Client: A binder for the small ubiquitin-related modifier from Papaver has to cover greasy side chains while satisfying the charges and backbone groups beside them. How do substitutions change that fit?

Target sequence: MGFGLRNRTCLPTNMSGVVVAEGSSSHVHITVKSNCVGDEVFFRMKRNSLLSKLINAYCELKGIQIVPSTFNTIRFVYDGTRIKPEDTPNQLGMENGAEIDCIVELIGGGY

Starting minibinder: QLDEENFIRIPKEDADELLKEFEEFLDKYSMLVYIIKGNNMYIKFSEFYDEKEREKIIKFIKKLKKKRKKKQ

Computed backbone of the complex, before any changes:
Amino acid sequence: MGFGLRNRTCLPTNMSGVVVAEGSSSHVHITVKSNCVGDEVFFRMKRNSLLSKLINAYCELKGIQIVPSTFNTIRFVYDGTRIKPEDTPNQLGMENGAEIDCIVELIGGGY
Amino acid sequence: QLDEENFIRIPKEDADELLKEFEEFLDKYSMLVYIIKGNNMYIKFSEFYDEKEREKIIKFIKKLKKKRKKKQ
């Protein structure tokens, strides 16, 4: 009985009489938005998959290299909390329509 | 910057239906990554998928697009 999900999702309990099987997809739909100009990037990924996979894919698509020296210049934030590489959508309570903010902080640079 | 050689373009009007069918197909294989520009969806199939998965997904998309056009 997996009752811990209620605090992390908007869904009712699994025992509410609603057929949960229609959400039987092991995937969640996530949008990554940036504070910089650019297209939003949409993801459909497994709920148990590491969000580092999403972060790597986003950075590759945008041409961003993640190295220790740039770790403090780019952050991925969900619901006010910085995403860690070992987090999963399930651990953060993400549901379809979840939005991740990609925050880029420029150091001494202009446009 | 979009590299069109690494993206598959799908008309936006077909996107929702195709993505729903994609989710079931992709359950075993991979993460789907895409952007929307104008009236089109662009699906990225680079190194996140192995080459066999990429080809299967491309063939699947082409089949669905042909099926819709014939029905129209």
């Amino acid at each position: 009985m997996g009752f811990g999900l209620r605090n992390r999702t908007c869904l009712p309990t699994n025992m509410s009489g609603v057929v949960v099987a229609e959400g039987s997809s092991s995937h969640v739909h996530i949008t990554v938005k940036s504070n910089c100009v650019g297209d939003e990037v949409f993801f459909r990924m497994k709920r148990n998959s590491l969000l580092s996979k999403l972060i790597n894919a986003y950075c590759e698509l945008k041409g961003i290299q993640i190295v220790p020296s740039t770790f403090n210049t780019i952050r991925f934030v969900y619901d006010g909390t910085r995403i860690k590489p070992e987090d999963t959508p399930n651990q953060l309570g993400m549901e379809n329509g979840a939005e991740i903010d990609c925050i880029v902080e420029l150091i001494g640079g202009g446009y | 910057q979009l590299d069109e050689e690494n993206f598959i373009r799908i008309p936006k009007e077909d996107a929702d239906e195709l993505l729903k069918e994609f989710e079931e197909f992709l359950d075993k294989y991979s993460m789907l990554v895409y952007i929307i520009k104008g009236n089109n969806m662009y699906i990225k199939f680079s190194e996140f998928y192995d080459e066999k998965e990429r080809e299967k997904i491309i063939k699947f998309i082409k089949k669905l697009k042909k099926k819709r056009k014939k029905k129209q």

Consultant: The binder's second strand pairs with the target's strand at F42 and R44, while binder M31 reaches target F43, M45, K53 and L54. All structures and binding effects here are computed estimates that only experiments could confirm. Each step modifies the best design so far.

Client: If we introduce K to R at position 37 and K to Q at 44, should the binder improve?

Consultant: No, expect no meaningful change. R37 preserves the salt bridge to target D39, and Q44 rests against target L61 as the lysine does. We keep the starting design.

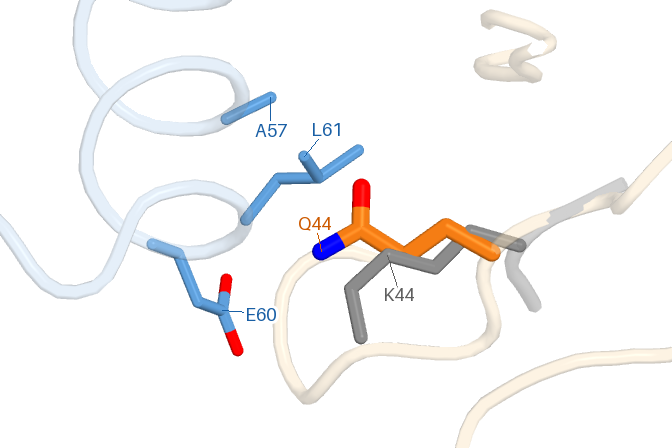
K to Q at position 44 near target A57, E60 and L61, with the old side chain gray, the new orange and target residues blue. Here and below, any dashes link polar atoms that lie close in one sampled model; the text counts only contacts that most of the models share.

Client: Tell me whether L to V at position 32 and F to S at 48 affect binding.

Consultant: They don't appear to in the prediction. Position 32 bonds to target R44 through its backbone, which valine preserves. S48 gives up phenylalanine's contact with target A57, suggesting that contact is dispensable.

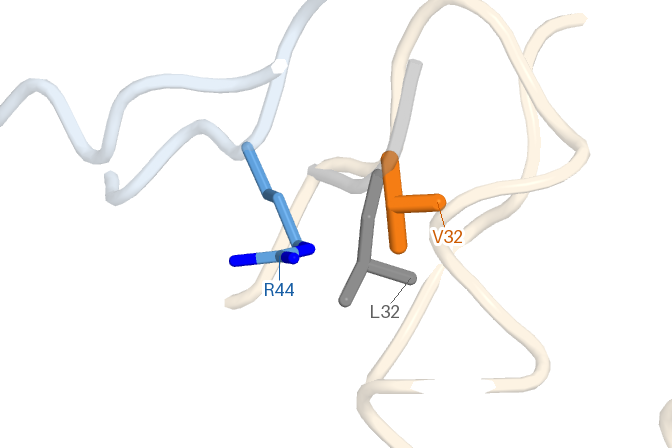
L to V at position 32 beside target R44.

Client: Is binding enhanced by L to T at position 26 with Y to I at 34?

Consultant: No, it is predicted to diminish, and the binder cannot be placed reliably. L26 only grazes target H27, whereas Y34 lies against target F42 and pairs with its backbone. Losing the ring is the likelier cause, though neither substitution is isolated.

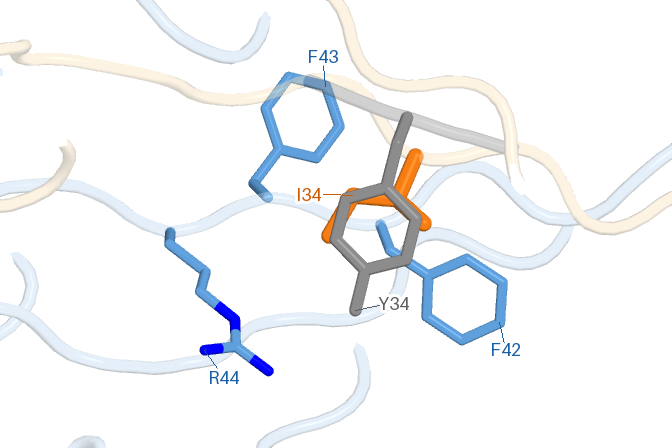
Y to I at position 34, overlaid on the earlier pose, near target F42, F43 and R44.

Client: What would you anticipate from E to R at position 23 and F to M at 48?

Consultant: Essentially no predicted change. R23 loses glutamate's bonds to target S25 and R44, and M48 leaves target A57. The binder shifts and its D27 forms a salt bridge with target R44, perhaps compensating.

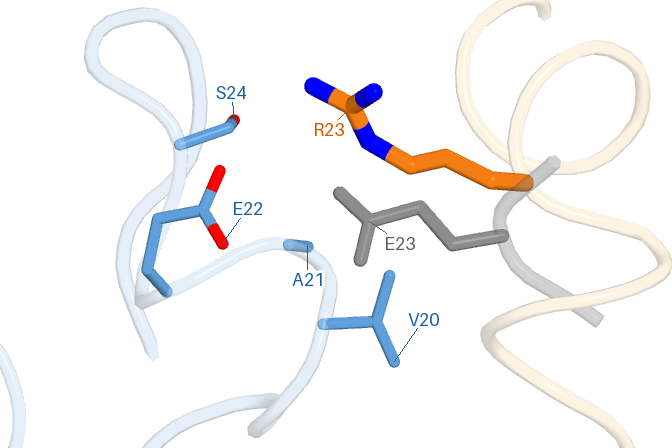
E to R at position 23 near target E22 and S24, with the old binder overlaid on the new pose.

Client: Will L to Q at position 19 and F to Y at 48 let the binder engage more strongly?

Consultant: No, about as strongly, by prediction. The pose shifts, and Q19 loses leucine's hold on target R44, while Y48 touches target N56 as well as A57.

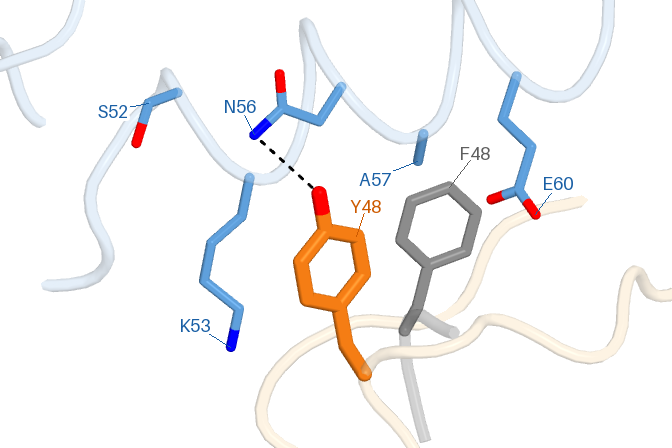
F to Y at position 48 near target N56 and A57.

Client: Does the binder do less well with D to Q at position 27, I to L at 36 and E to Q at 47?

Consultant: No, it should bind just as well. Q27 trades hydrogen bonds to target S26 and K46 for contact with target H27. L36 still covers target F42, and position 47 hardly participates.

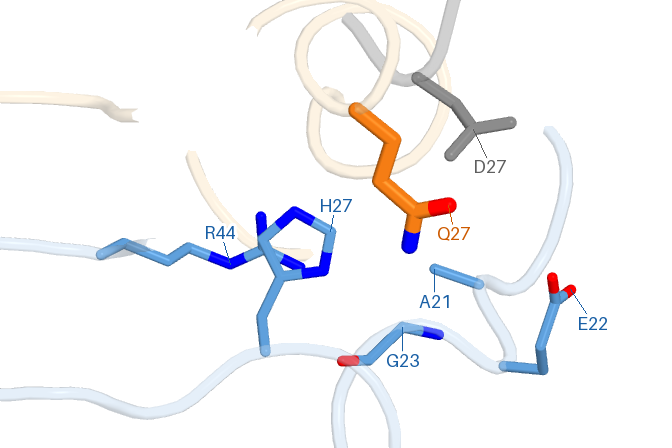
D to Q at position 27 near target H27 and R44, with the old binder overlaid on the new pose.

Client: Should we expect improvement from I to F at position 35 and E to N at 47?

Consultant: No, expect no meaningful change. The larger F35 keeps target L61 but loses target V41, and position 47 still only brushes target E60.

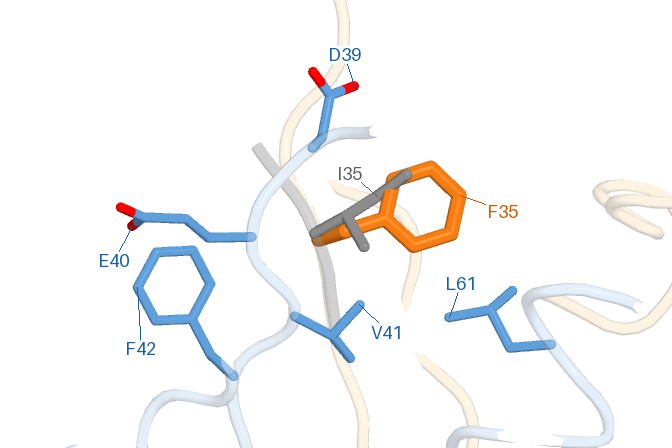
I to F at position 35 near target V41 and L61.

Client: Do M to A at position 31, L to I at 32 and V to K at 33 affect binding?

Consultant: They seem to: predicted binding weakens sharply, with no dependable pose. M31 and V33 normally cover target F43. Shrinking one and charging the other plausibly spoils that hydrophobic fit.

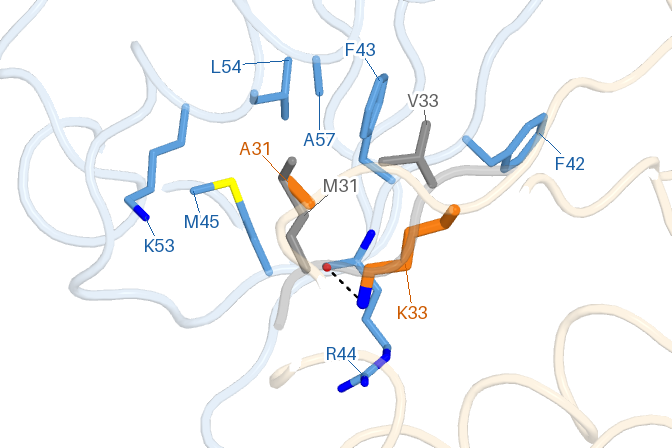
M to A at position 31 and V to K at 33 near target F43, M45 and L54.

Client: Is binding enhanced by K to G at position 28, M to V at 31 and K to A at 44?

Consultant: No, it is essentially unaltered in the model. V31 still reaches target F43 and M45, though not K53 or L54. Position 28 stays peripheral, and A44 retreats from target L61. The starting design remains our reference.

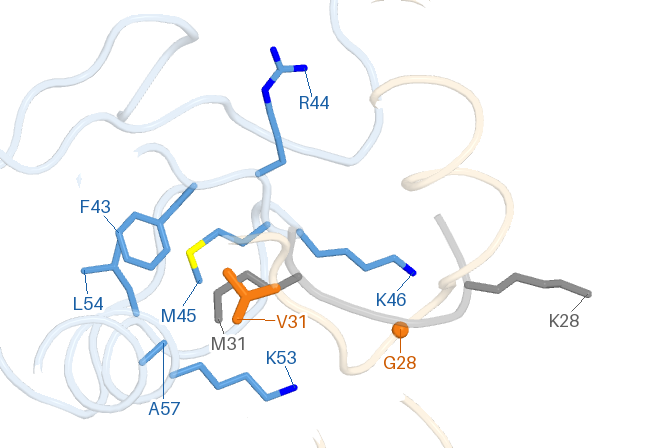
M to V at position 31 and K to G at 28 near target F43, M45 and K46.

Client: What do you anticipate from S to D at position 30, I to L at 36 and Y to K at 49?

Consultant: A predicted improvement, making this the best design so far. Where serine scarcely meets the target, D30 pairs with the backbone of target K46 and forms a salt bridge with target K53. That charge match is the likeliest contributor, since L36 keeps the same partner and K49 has none. Binder D27 also replaces E23 as the salt-bridge partner of target R44.

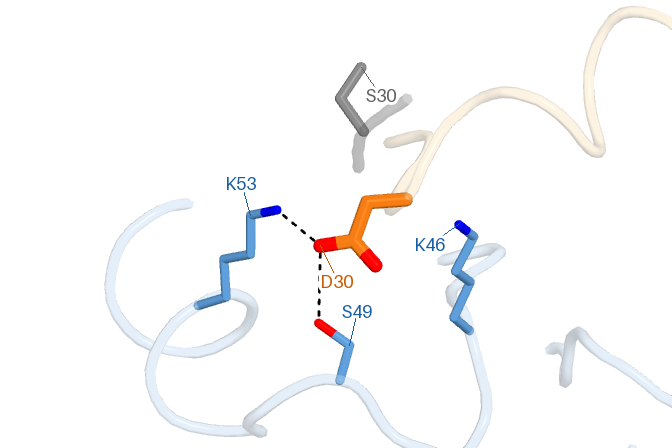
S to D at position 30 near target K46, S49 and K53.

Client: Will D to N at position 16 and L to F at 19 strengthen the interaction?

Consultant: Yes, it is predicted to be stronger, and we keep both. L19 has lost steady contact by now, but F19 meets target H29 and R44, whose flat groups can suit an aromatic ring. N16 only skims target V18 and A21.

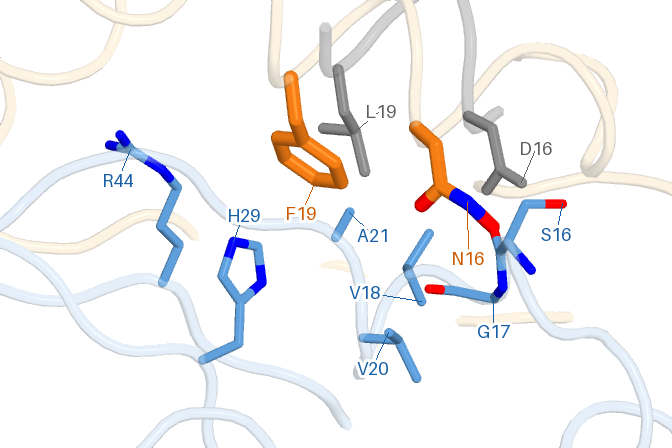
D to N at position 16 and L to F at 19 near target V18, H29 and R44.

Client: Does the binder do less well with D to E at position 27, D to W at 30 and M to E at 31?

Consultant: Yes, less well by prediction. E27 keeps the salt bridge to target R44 but loses target S24 and H27. As the pose shifts, E31 takes over D30's bonds to target K46 and K53, abandoning target F43, M45 and L54. Charge pairing apparently cannot replace that hydrophobic contact.

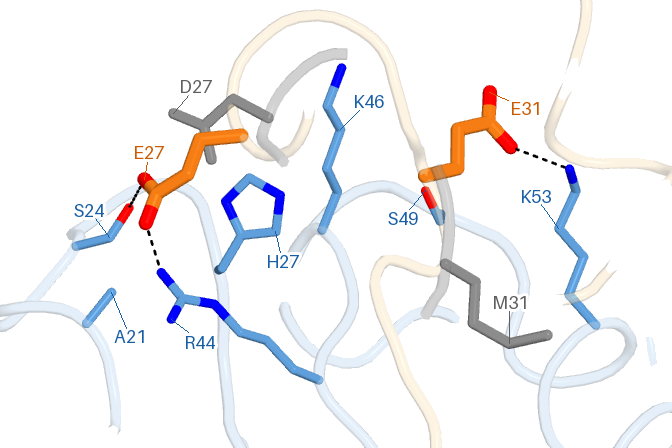
M to E at position 31 and D to E at 27 near target R44, K46 and K53.

Client: If we introduce L to I at position 32 and K to R at 67, should the binder improve?

Consultant: Yes, improvement is expected, and both carry forward. The contacts don't explain it: I32 keeps the backbone bond to target R44, and position 67, on the second helix, stays off the interface.

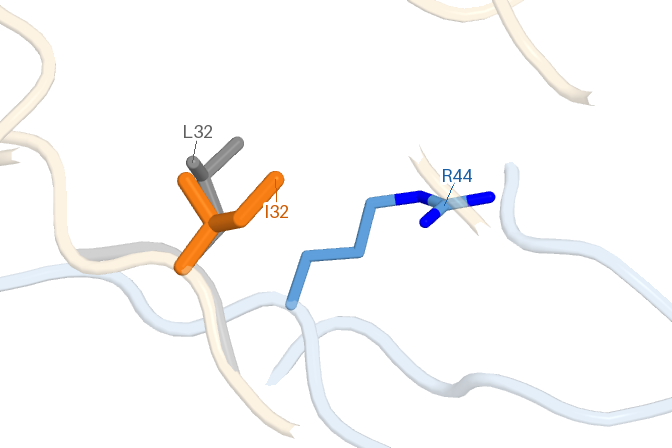
L to I at position 32 beside target R44.

Client: Tell me whether N to D at position 16 and M to V at 31 affect binding.

Consultant: They seem to: modelled binding weakens. N16 now hydrogen-bonds to the backbone of target V19, a link D16 loses, while V31 falls short of target L54. Valine is tolerated in the earlier variant, so position 16 may matter here.

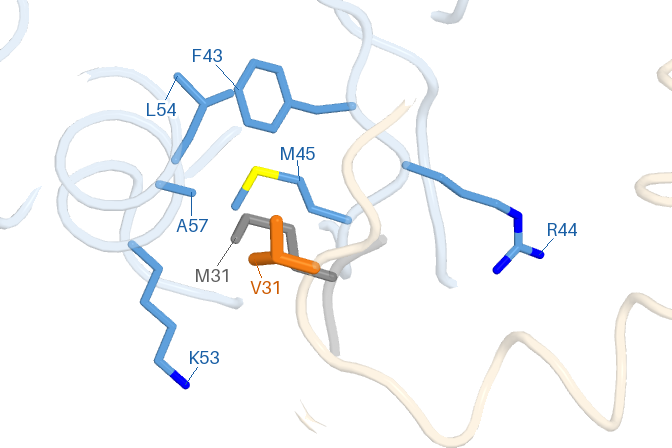
M to V at position 31 near target F43, M45 and L54.

Client: Is binding enhanced by F to M at position 7 with V to L at 33?

Consultant: No, the prediction has it diminished. M7 retains target L61, and L33 adds target V41 and L61, but binder Y34 loses target F43. The extra bulk may unsettle the strand.

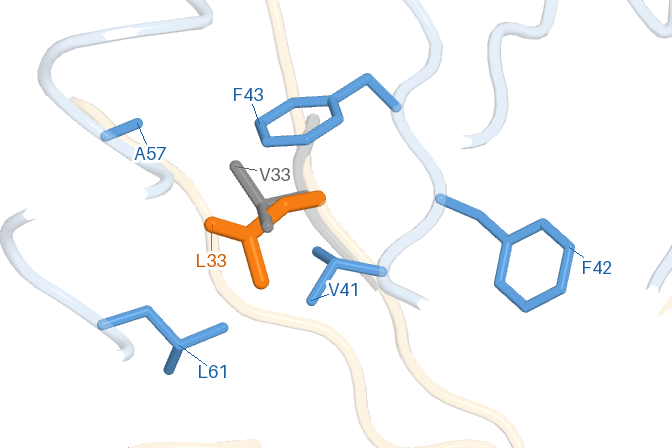
V to L at position 33 near target V41, F43 and L61.

Client: What would you anticipate from F to W at position 19, K to A at 20 and L to R at 36?

Consultant: A predicted decline. W19 keeps target H29 and R44 but loses V20, and position 20 has no partner either way. R36 still meets target F42, though a charge may suit that ring less than leucine does.

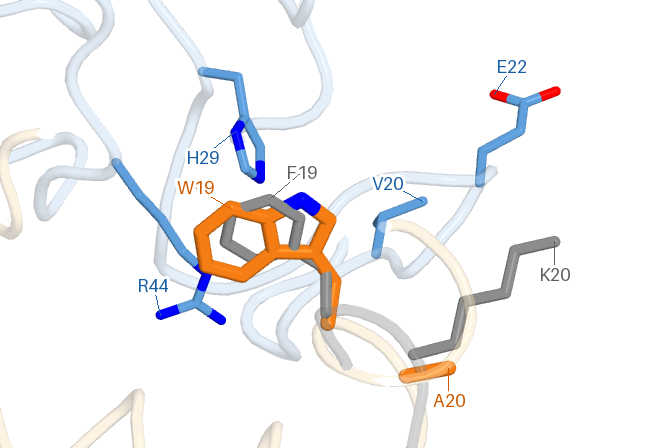
F to W at position 19 and K to A at 20 near target V20, H29 and R44.

Client: Will E to S at position 13, E to I at 23 and Y to L at 34 tighten the interaction?

Consultant: No, it is predicted to be far weaker. L34 keeps target F42 and picks up M15, but loses tyrosine's contact with target F43 and its hydrogen bond to target H29, probably a major cost. I23 also leaves target S24, while position 13 stays uninvolved.

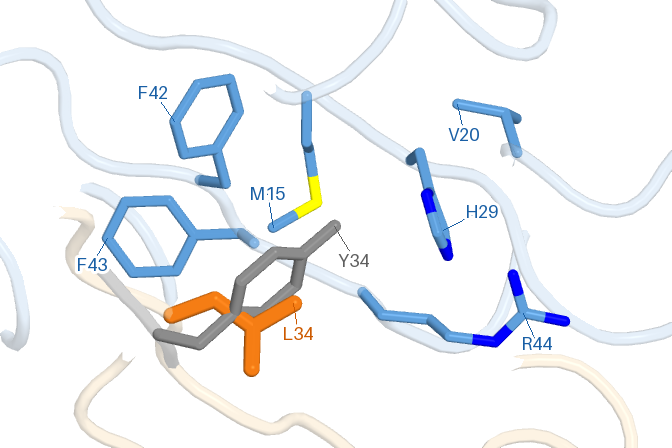
Y to L at position 34 near target H29, F42 and F43.

Client: Does the binder do less well with F to H at position 19, I to F at 32 and Y to L at 34?

Consultant: Yes, far less well in the model, with no trustworthy placement. Both residues that cover target H29 change, as does the one paired with target R44. Blame cannot be divided, but each variant lacking Y34 has fared worse.

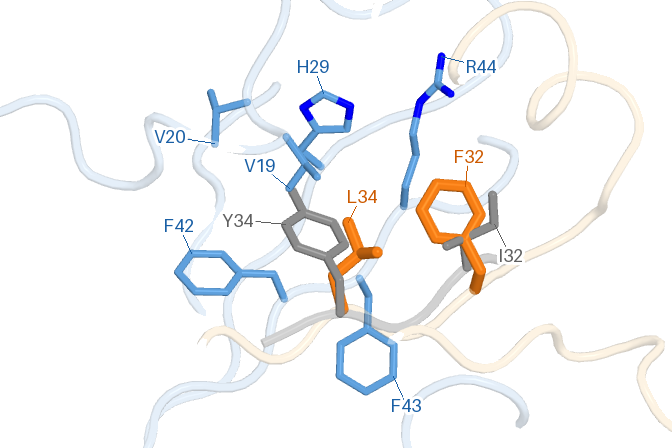
Y to L at position 34 and I to F at 32 near target H29, F42 and R44.

Client: Should we expect improvement from F to Y at position 7, N to D at 39 and K to P at 44?

Consultant: Yes, improvement is expected, and we keep them. Their own contacts don't explain it: Y7 loosens from target L61, and binder D39 and P44 have no steady partner. Elsewhere, binder I35 and K37 gain contact with target D39, and L36 with target V19, so the effect may be indirect.

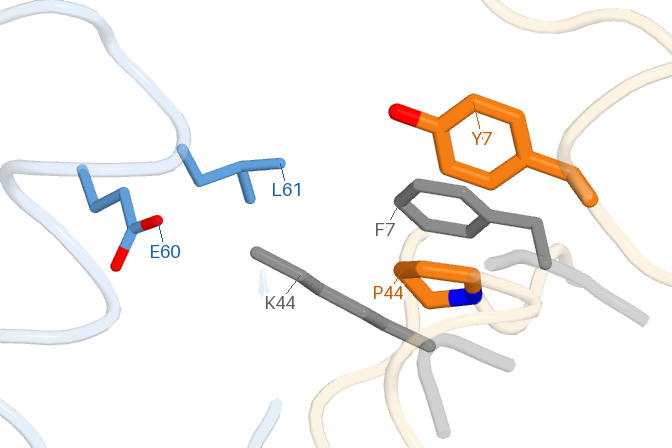
F to Y at position 7 and K to P at 44 near target E60 and L61.

Client: Which design comes out on top?

Consultant: This last one, predicted to bind far better than the start, with a confidently modelled interface.

Final sequence: QLDEENYIRIPKEDANELFKEFEEFLDKYDMIVYILKGDNMYIPFSEFKDEKEREKIIKFIKKLKKRRKKKQ

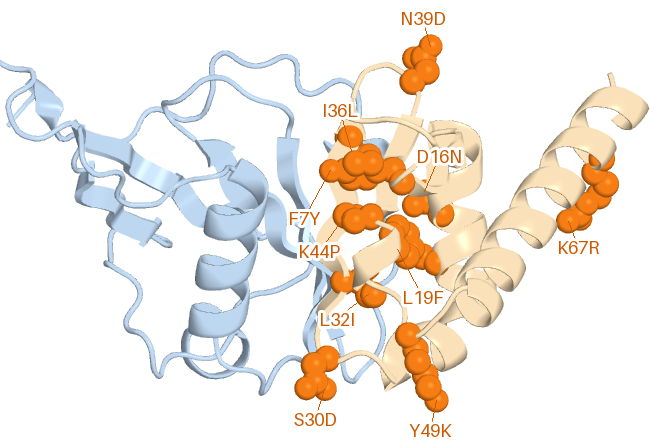
The final complex, with the target pale blue, the binder pale orange and side chains changed from the start as orange spheres.

Client: So what does this target want from a binder?

Consultant: The predictions favor a strand whose backbone pairs with target E40, F42, R44 and K46. It should carry hydrophobic side chains: methionine at 31 and compact valine at 33 over target F43, with isoleucine at 35 by target L61 and leucine at 36 by target F42. Tyrosine at 34 and phenylalanine at 19 cover target H29. Around them, aspartates at 27 and 30 meet target R44, K46 and K53, and asparagine at 16 bonds to target backbone.

Because the substitutions come in groups, individual roles remain inferences. Still, the predictions argue against replacing Y34 with an aliphatic residue, enlarging position 33, or putting charge at 31, 33 or 36.